Side-chain swaps in a nanobody against a cyanobacterial protein

The target was a putative restriction endonuclease domain-containing protein from Cyanophyceae.

Target sequence: MTALTSPQISLQDFLVCPETKPVSEYINGKIIQKPIPKGKHSRLQLKLCNRINAVTEDSQIAYALPELRCSFGDRSIVPDVAVFDWSRIPFEADGEVPDNFLLYPDWTIEILSPEQSPNRVTGNILYCLEHGCQLGWLIDPGDRSILIFQPNQQPQLLRENNQLIVLPNISLKLTVNEVFCWLKMMP

Starting nanobody, numbered sequentially along the chain: QVQLQESGGGLVQAGGSLRLSCAASGRTSPIGLMGWYRQAPGKEREFVATILWNGHTDYADSVKGRFTISRDNAKNTVYLQMNSLKPEDTAVYYCAAQGGEIDLARLTDKDQFDYWGQGTQVTVSS

Predicted starting complex, target first:
């Protein structure tokens, strides 16, 4: 027995609704509003996109998009950073990036806010992996750690000088300390 | 956090109409789910109507066709237009709201709502 009742608002109904501010996710028949991003969250989010795109965009390997709604299966989620292999981006006929991404990312990155349940955010990462996503990061700024998720493997909790795992086609070398040192913008 | 203020209650004769209003303060974004419940003396609080920010509505069978719930998202205000009132509608009417997490399978479940107003009395004389 998996559910007591069917939700009265479907995923398709949710997707035609006006966006909330801050944005909401549709998960297992629930609508969950994300917390308002704050300075540390915004800094990490922007810096990750910059670092990934700096090594992937010119050669059209992959692309990282911040705050992008990804809708697939029975969920509509908004990862803090969604990374797509370039070949999986559903470009419009004229070559423009589309407005709607009805697919899972290849690498999903979540930055945990104090207001969020770690289990719920982890659930989003696991749902991505179940659908074909190859890599997930859960960044915990409070714990200064990063939990790495890969298909069919135990998650790895990385800290300090541990080398982070990125997609194999991306030439990016980062340690956990380097990511959190981005928060120090004054020496 | 969210504070709810009801208005519009009063005394009305059977067959009459009233319009209840409930204004929410403490947030600038639309509150996801709003609704009305009522409680007659000696009875438990019962569902009357709910409305989601997208306009989806649910009604108790006892009020369908007579009551209409609506909302103004810009004002975070929910309304209950009550027509063809009966003495059985006599109760304290409570506004309810839920914003952060909304279970779409339990839209009429009073236990889902975190915020409640203080209530407004509606009395329908025969």
């Amino acid at each position: 027995m998996t559910a007591l009742t069917s939700p009265q608002i479907s995923l398709q109904d949710f997707l035609v609704c006006p966006e909330t501010k801050p944005v909401s996710e549709y998960i297992n028949g629930k609508i969950i509003q994300k917390p308002i991003p704050k300075g540390k969250h915004s800094r990490l989010q922007l810096k990750l996109c910059n670092r990934i795109n700096a090594v992937t965009e010119d050669s059209q390997i992959a692309y990282a998009l911040p705050e992008l709604r990804c809708s697939f299966g029975d969920r509509s989620i908004v990862p803090d950073v969604a990374v797509f292999d370039w070949s999986r981006i559903p470009f419009e006929a004229d070559g423009e990036v589309p407005d709607n991404f009805l697919l899972y990312p290849d690498w999903t990155i979540e930055i945990l806010s104090p207001e969020q349940s770690p289990n719920r955010v982890t659930g989003n990462i696991l749902y991505c992996l179940e659908h074909g996503c190859q890599l997930g990061w859960l960044i915990d700024p409070g714990d200064r750690s990063i939990l790495i998720f890969q298909p069919n493997q135990q998650p790895q909790l990385l800290r300090e000088n541990n080398q982070l795992i990125v997609l194999p086609n991306i030439s990016l070398k980062l340690t956990v300390n380097e990511v959190f040192c981005w928060l120090k913008m004054m020496p | 956090q969210v504070q709810l203020q009801e208005s519009g209650g009063g005394l009305v004769q059977a067959g009459g109409s009233l319009r209840l209003s409930c204004a929410a303060s403490g947030r600038t974004s639309p509150i996801g789910l709003m609704g009305w419940y009522r409680q007659a003396p000696g009875k438990e609080r019962e569902f009357v109507a709910t409305i989601l920010w997208n306009g989806h509505t649910d009604y108790a069978d006892s009020v369908k066709g007579r009551f209409t719930i609506s909302r103004d998202n810009a004002k975070n205000t929910v309304y209950l237009q009550m027509n063809s009132l009966k003495p059985e509608d006599t109760a304290v009417y409570y506004c309810a709201a839920q914003g952060g997490e909304i279970d779409l399978a339990r839209l009429t479940d009073k236990d889902q709502f975190d915020y409640w107003g203080q209530g407004t009395q509606v009395t329908v004389s025969s």

All structures and binding changes were computed, not measured, and reflect how a model judged each variant's predicted interface.

1. The first candidate put histidine in place of the binder's Ile102, a CDR3 residue whose backbone hydrogen-bonded to that of target Ile31. The prediction was sharply reduced binding, and the starting design remained the parent sequence. No reliable pose emerged, but a polar imidazole may have been a poor neighbour for the hydrophobic side chain of target Ile31.

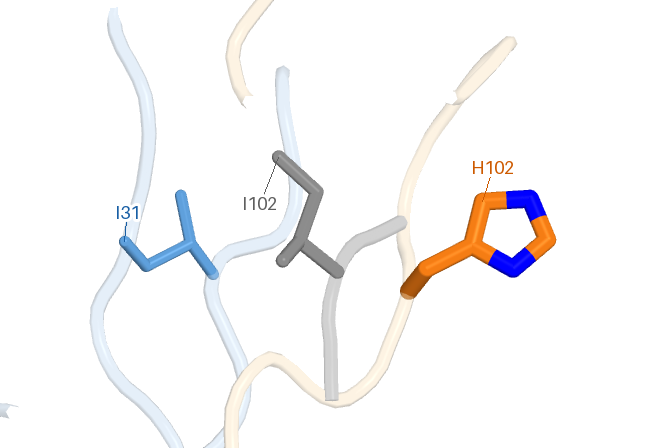
Histidine in place of Ile102, overlaid on the parent's pose near target Ile31, with the old side chain gray, the new one orange and the target's residues blue. Here and below, any dashes link polar atoms that lie close in one sampled model; the discussion ignores those that don't recur across predictions.

2. Next came lysine in place of Gly100 and glutamine in place of Asp103. In CDR3, the glycine had shared a backbone hydrogen bond with target Gln33, and the aspartate had rested against target Lys30. Applied to the parent sequence, the pair disfavored predicted binding and was dropped. The pose was uncertain; losing either glycine's flexibility or a negative charge near the target's lysine could have been responsible.

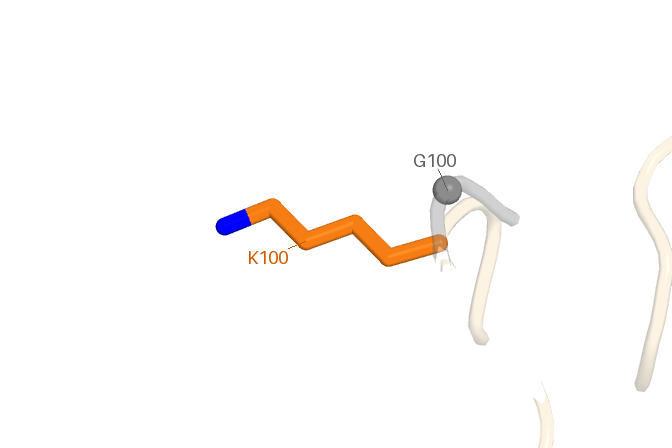
Lysine in place of Gly100, overlaid on the parent's pose, with no target residue close enough to draw.

3. Leucine went in place of Ala105, whose backbone had hydrogen-bonded to target Thr5. Versus the parent sequence, this candidate was predicted to bind far worse, so alanine stayed. The model could not place the nanobody reliably, and crowding by the larger side chain was only a possible explanation.

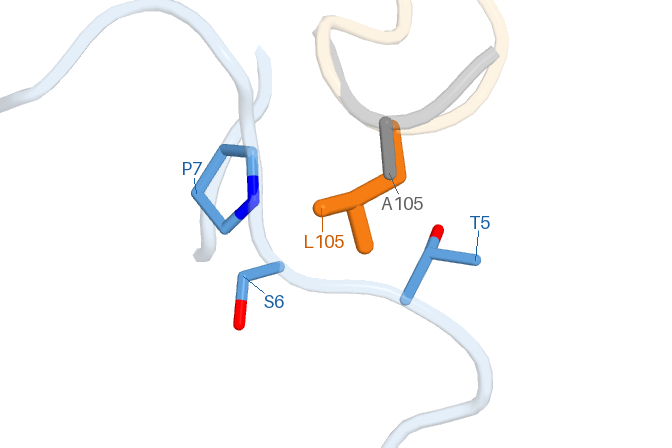
Leucine in place of Ala105, overlaid on the parent's pose beside target Thr5, Ser6 and Pro7.

4. This candidate carried tyrosine in place of Gly100, the backbone partner of target Gln33, and phenylalanine in place of Leu104. The leucine had nestled among target Pro7, Ile9, Tyr26, Gly29 and Ile31, with backbone hydrogen bonds to Gln8 and Gly29. Considered together, the swaps greatly worsened modelled binding and were discarded. No dependable pose resulted, and either ring might have been too bulky for its site.

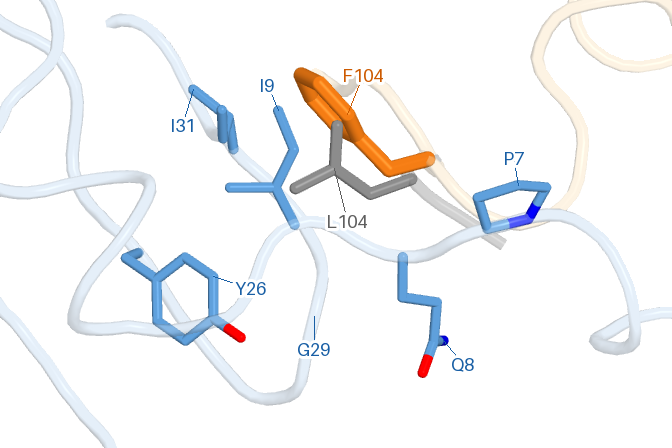
Phenylalanine in place of Leu104, among target Pro7, Ile9, Tyr26 and Ile31.

5. In CDR2, tyrosine went in place of Trp53, which had lain against target Phe14, Cys17, Thr20 and Ile31 and hydrogen-bonded to the backbone of Pro18. All told, the variant was expected to bind far more weakly, and tryptophan was retained. Its placement was unresolved, but the smaller ring probably could not both cover this largely nonpolar patch and reach the same hydrogen-bond partner.

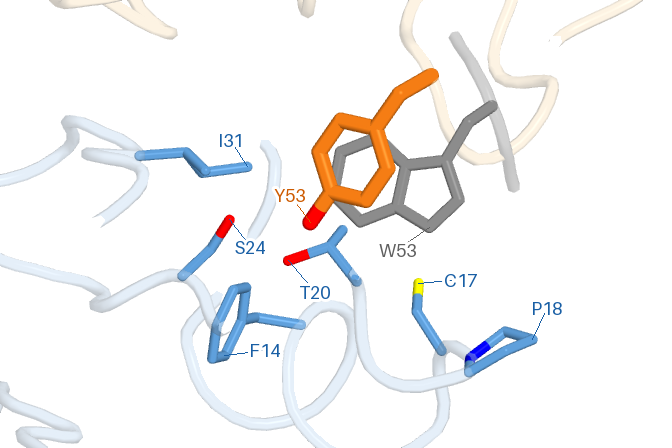
Tyrosine in place of Trp53, with target Phe14, Cys17, Pro18, Thr20 and Ile31.

6. Asparagine was tried in place of Asp58, a CDR2 residue that had only grazed target Gln8. The predicted call was enhanced binding, and this candidate became the parent sequence. Asn58 hydrogen-bonded to target Gln8. The likely reason was that an amide, though similar in size to a carboxylate, can donate hydrogen bonds and costs less to withdraw from water.

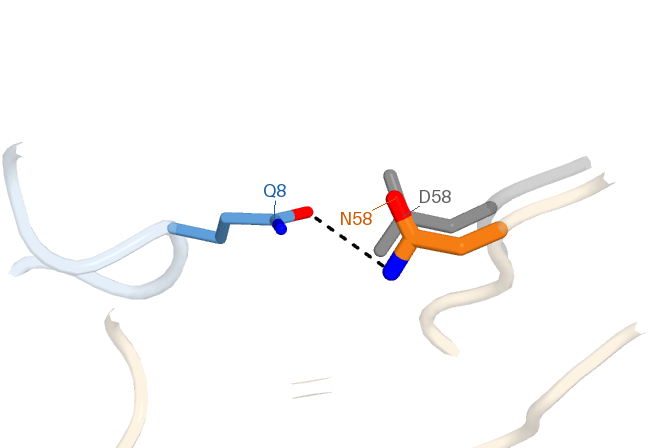
Asparagine in place of Asp58, beside target Gln8.

7. Glycine went in place of Asp109, a CDR3 residue in marginal contact with target Thr2. Applied to the parent sequence, the swap disfavored computed binding and was left behind. Gly109 had no consistent target partner. So faint a lost contact hardly explained the result, though glycine may have loosened the loop.

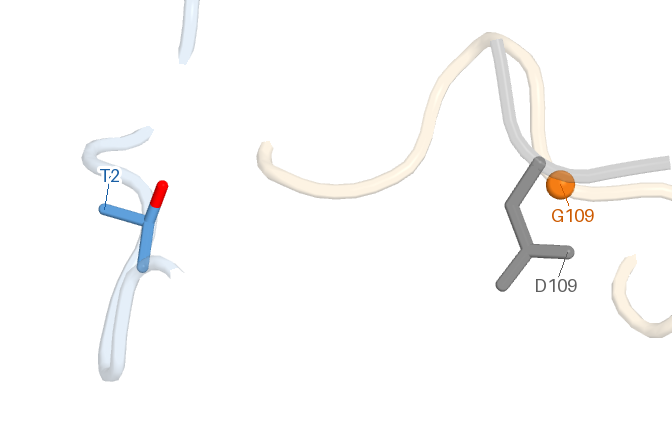
Glycine in place of Asp109, with target Thr2.

8. In CDR1, serine went in place of Pro30, which had made no lasting contact with the target. Versus the parent sequence, this candidate was predicted to bind far better and was carried forward. Ser30 settled against target Thr20 and hydrogen-bonded to the backbone of target Lys21 through both its backbone and its side chain, although binder Ala105 lost its bond to target Thr5. Serine offers a backbone NH, a hydroxyl and a flexibility that proline lacks, which probably let this loop engage.

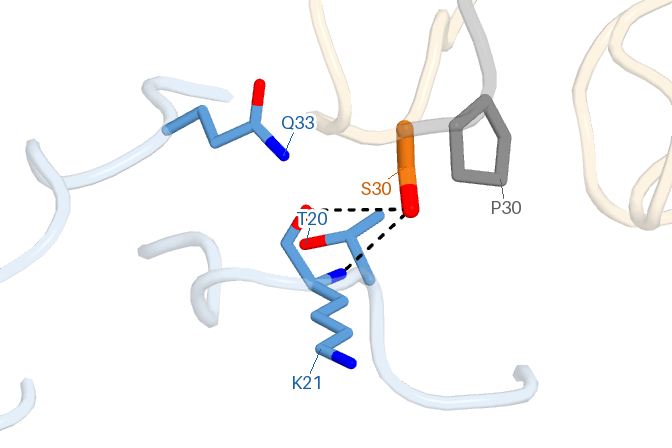
Serine in place of Pro30, with target Thr20, Lys21 and Gln33.

9. Tyrosine in place of Trp53 returned, now with lysine in place of Leu104. The old residues had covered the target patches around Phe14 and Tyr26, respectively. Taken together, the swaps severely worsened predicted binding, and neither was kept. The model gave no trustworthy pose. Burying a charge among nonpolar residues was probably costly, but the tyrosine had already been damaging alone, so lysine's share was unknown.

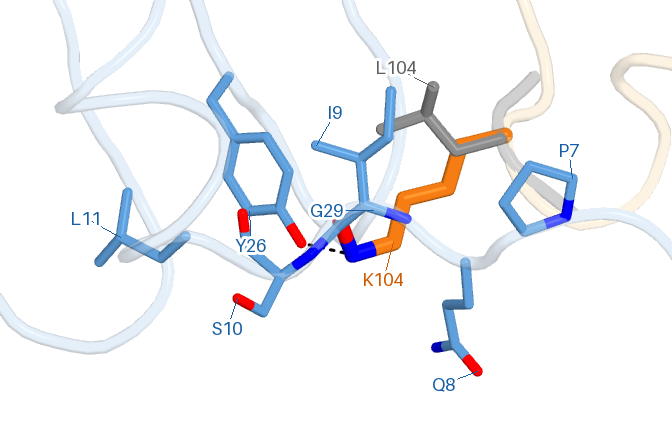
Lysine in place of Leu104, with target Pro7, Gln8, Ile9, Tyr26 and Gly29.

10. Asparagine went in place of Gly99, a CDR3 residue that had brushed target Gln33. All told, the variant was expected to bind about as well as the parent sequence, which stayed unchanged. Asn99 touched target Gln33 just as lightly, suggesting that there was room for this side chain but little for it to do.

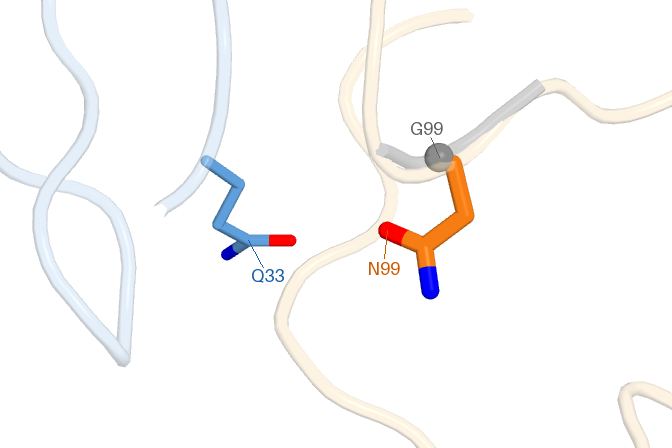
Asparagine in place of Gly99, near target Gln33.

11. Valine was tried in place of Leu104, the residue seated among target Pro7, Ile9, Tyr26, Gly29 and Ile31. The prediction was greatly reduced binding, so leucine stayed. Val104 still met target Ile9, Gly29 and Ile31, but lost Pro7, Tyr26 and the backbone bond to Gln8. Binder Ser30 also lost its hold on target Thr20 and Lys21. The shorter, beta-branched side chain apparently underfilled the pocket and may have shifted the whole nanobody.

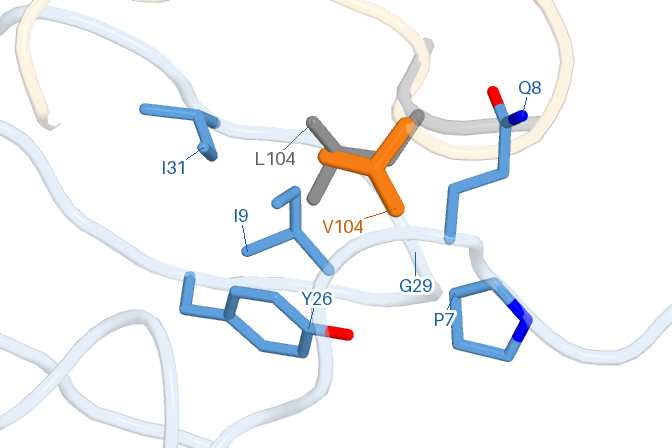
Valine in place of Leu104, among target Pro7, Gln8, Ile9, Tyr26, Gly29 and Ile31.

12. Tyrosine went in place of Asn58, which had hydrogen-bonded to target Gln8. Applied to the parent sequence, the swap strongly disfavored modelled binding and was not adopted. The new contacts could not be read with confidence. Since both aspartate and asparagine had been accommodated here, the ring was plausibly too large.

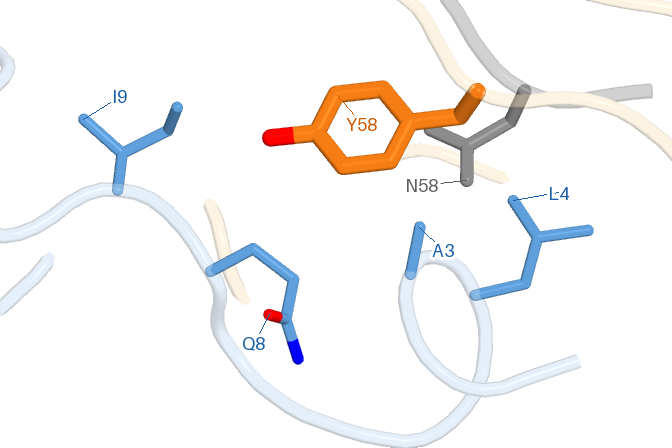
Tyrosine in place of Asn58, with target Ala3, Leu4, Gln8 and Ile9.

13. This candidate combined tyrosine in place of Ser29 with phenylalanine in place of Ile102. The serine had skimmed target Lys21, Pro22, Gln33 and Ile36, while the isoleucine had paired with the backbone of target Ile31. Versus the parent sequence, it was predicted to bind better, and both swaps were kept. Tyr29 lay against target Pro22, Gln33 and Ile36 and hydrogen-bonded to the Ile36 backbone. Phe102 preserved the backbone bond and added packing against target Ile31. Elsewhere in the binder, Ser30 gained a backbone hydrogen bond to target Gln33 and Trp53 pressed against target Pro18, while Glu101 lost its packing and salt bridge with target Lys30. Broader nonpolar contact probably outweighed that loss, though neither swap could be credited alone.

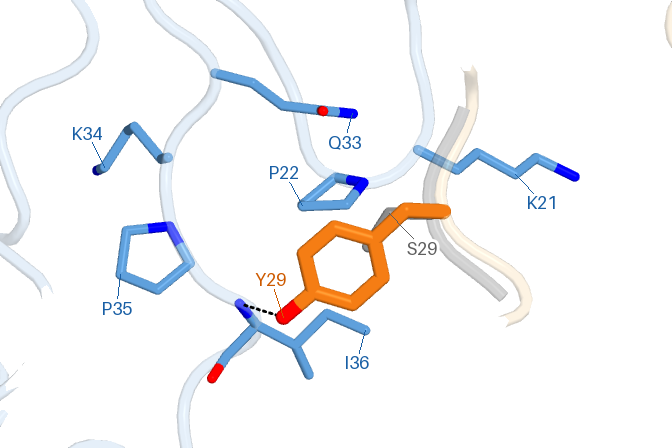
Tyrosine in place of Ser29, with target Lys21, Pro22, Gln33 and Ile36.

14. Aspartate in place of Leu104 was paired with methionine in place of Leu107. The former leucine had filled the pocket by target Ile9 and Tyr26, and the latter had leaned on target Gln8. Considered as a pair, the swaps made predicted binding much worse and were rejected. No convincing pose was found. A carboxylate in a hydrophobic pocket was the likelier cause, but methionine was never tested separately.

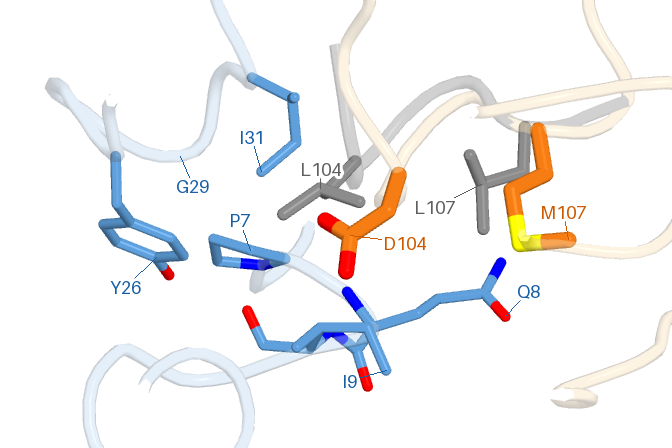
Aspartate in place of Leu104 and methionine in place of Leu107, overlaid on the parent's pose near target Pro7, Gln8, Ile9 and Tyr26.

15. Phenylalanine went in place of Tyr29, which had contacted target Pro22, Gln33 and Ile36 and hydrogen-bonded to the Ile36 backbone. All told, the variant was expected to bind about equally well, and the parent sequence kept its tyrosine. Phe29 still rested on target Pro22 and Ile36, suggesting that the lost hydrogen bond and Gln33 contact had added little.

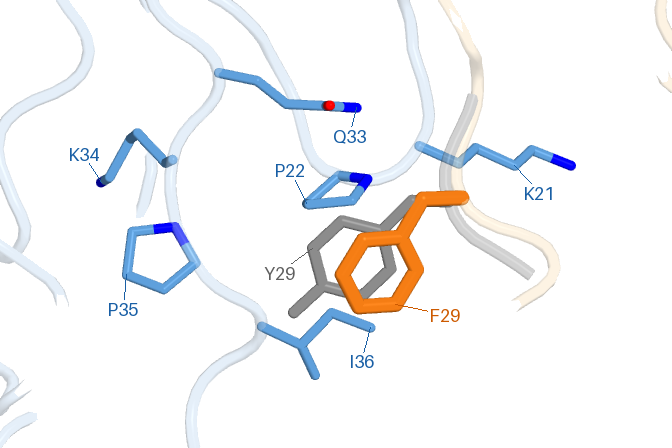
Phenylalanine in place of Tyr29, with target Pro22, Gln33 and Ile36.

The best design overall was candidate 13, which differed from the start by Tyr29, Ser30, Asn58 and Phe102. It was predicted to bind far better than the starting nanobody, and its interface was modelled with confidence.

Final sequence: QVQLQESGGGLVQAGGSLRLSCAASGRTYSIGLMGWYRQAPGKEREFVATILWNGHTNYADSVKGRFTISRDNAKNTVYLQMNSLKPEDTAVYYCAAQGGEFDLARLTDKDQFDYWGQGTQVTVSS

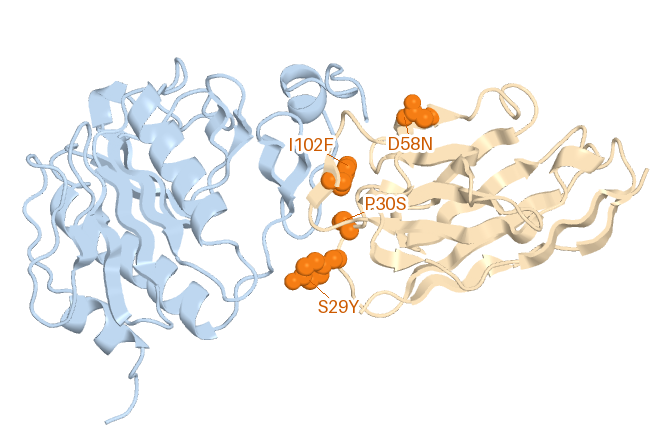
The whole final complex, with the target pale blue, the binder pale orange and the side chains that differ from the start as orange spheres.

For this target, the predictions favored a CDR3 running along the target's strand, with binder Gly100 and Phe102 bonded backbone to backbone with target Gln33 and Ile31. Binder Leu104 and Trp53 appeared to be the hydrophobic anchors, one needing leucine's reach and the other a broad indole. Around them, binder Leu52 and His56 covered target Ile9, and binder Glu101 formed a salt bridge with target Arg120.

The predictions also favored a small hydrogen-bond donor at binder position 30, a compact neutral amide at 58, and aromatic rings at 29 and 102 as a pair, with the hydroxyl at 29 optional. They argued against shrinking either anchor, even conservatively, and against proline at 30, histidine at 102, glycine at 109 and bulk at 58 or 105. Large residues at 100 and charged or aromatic ones at 104 also looked best avoided, although these were tried only alongside other swaps.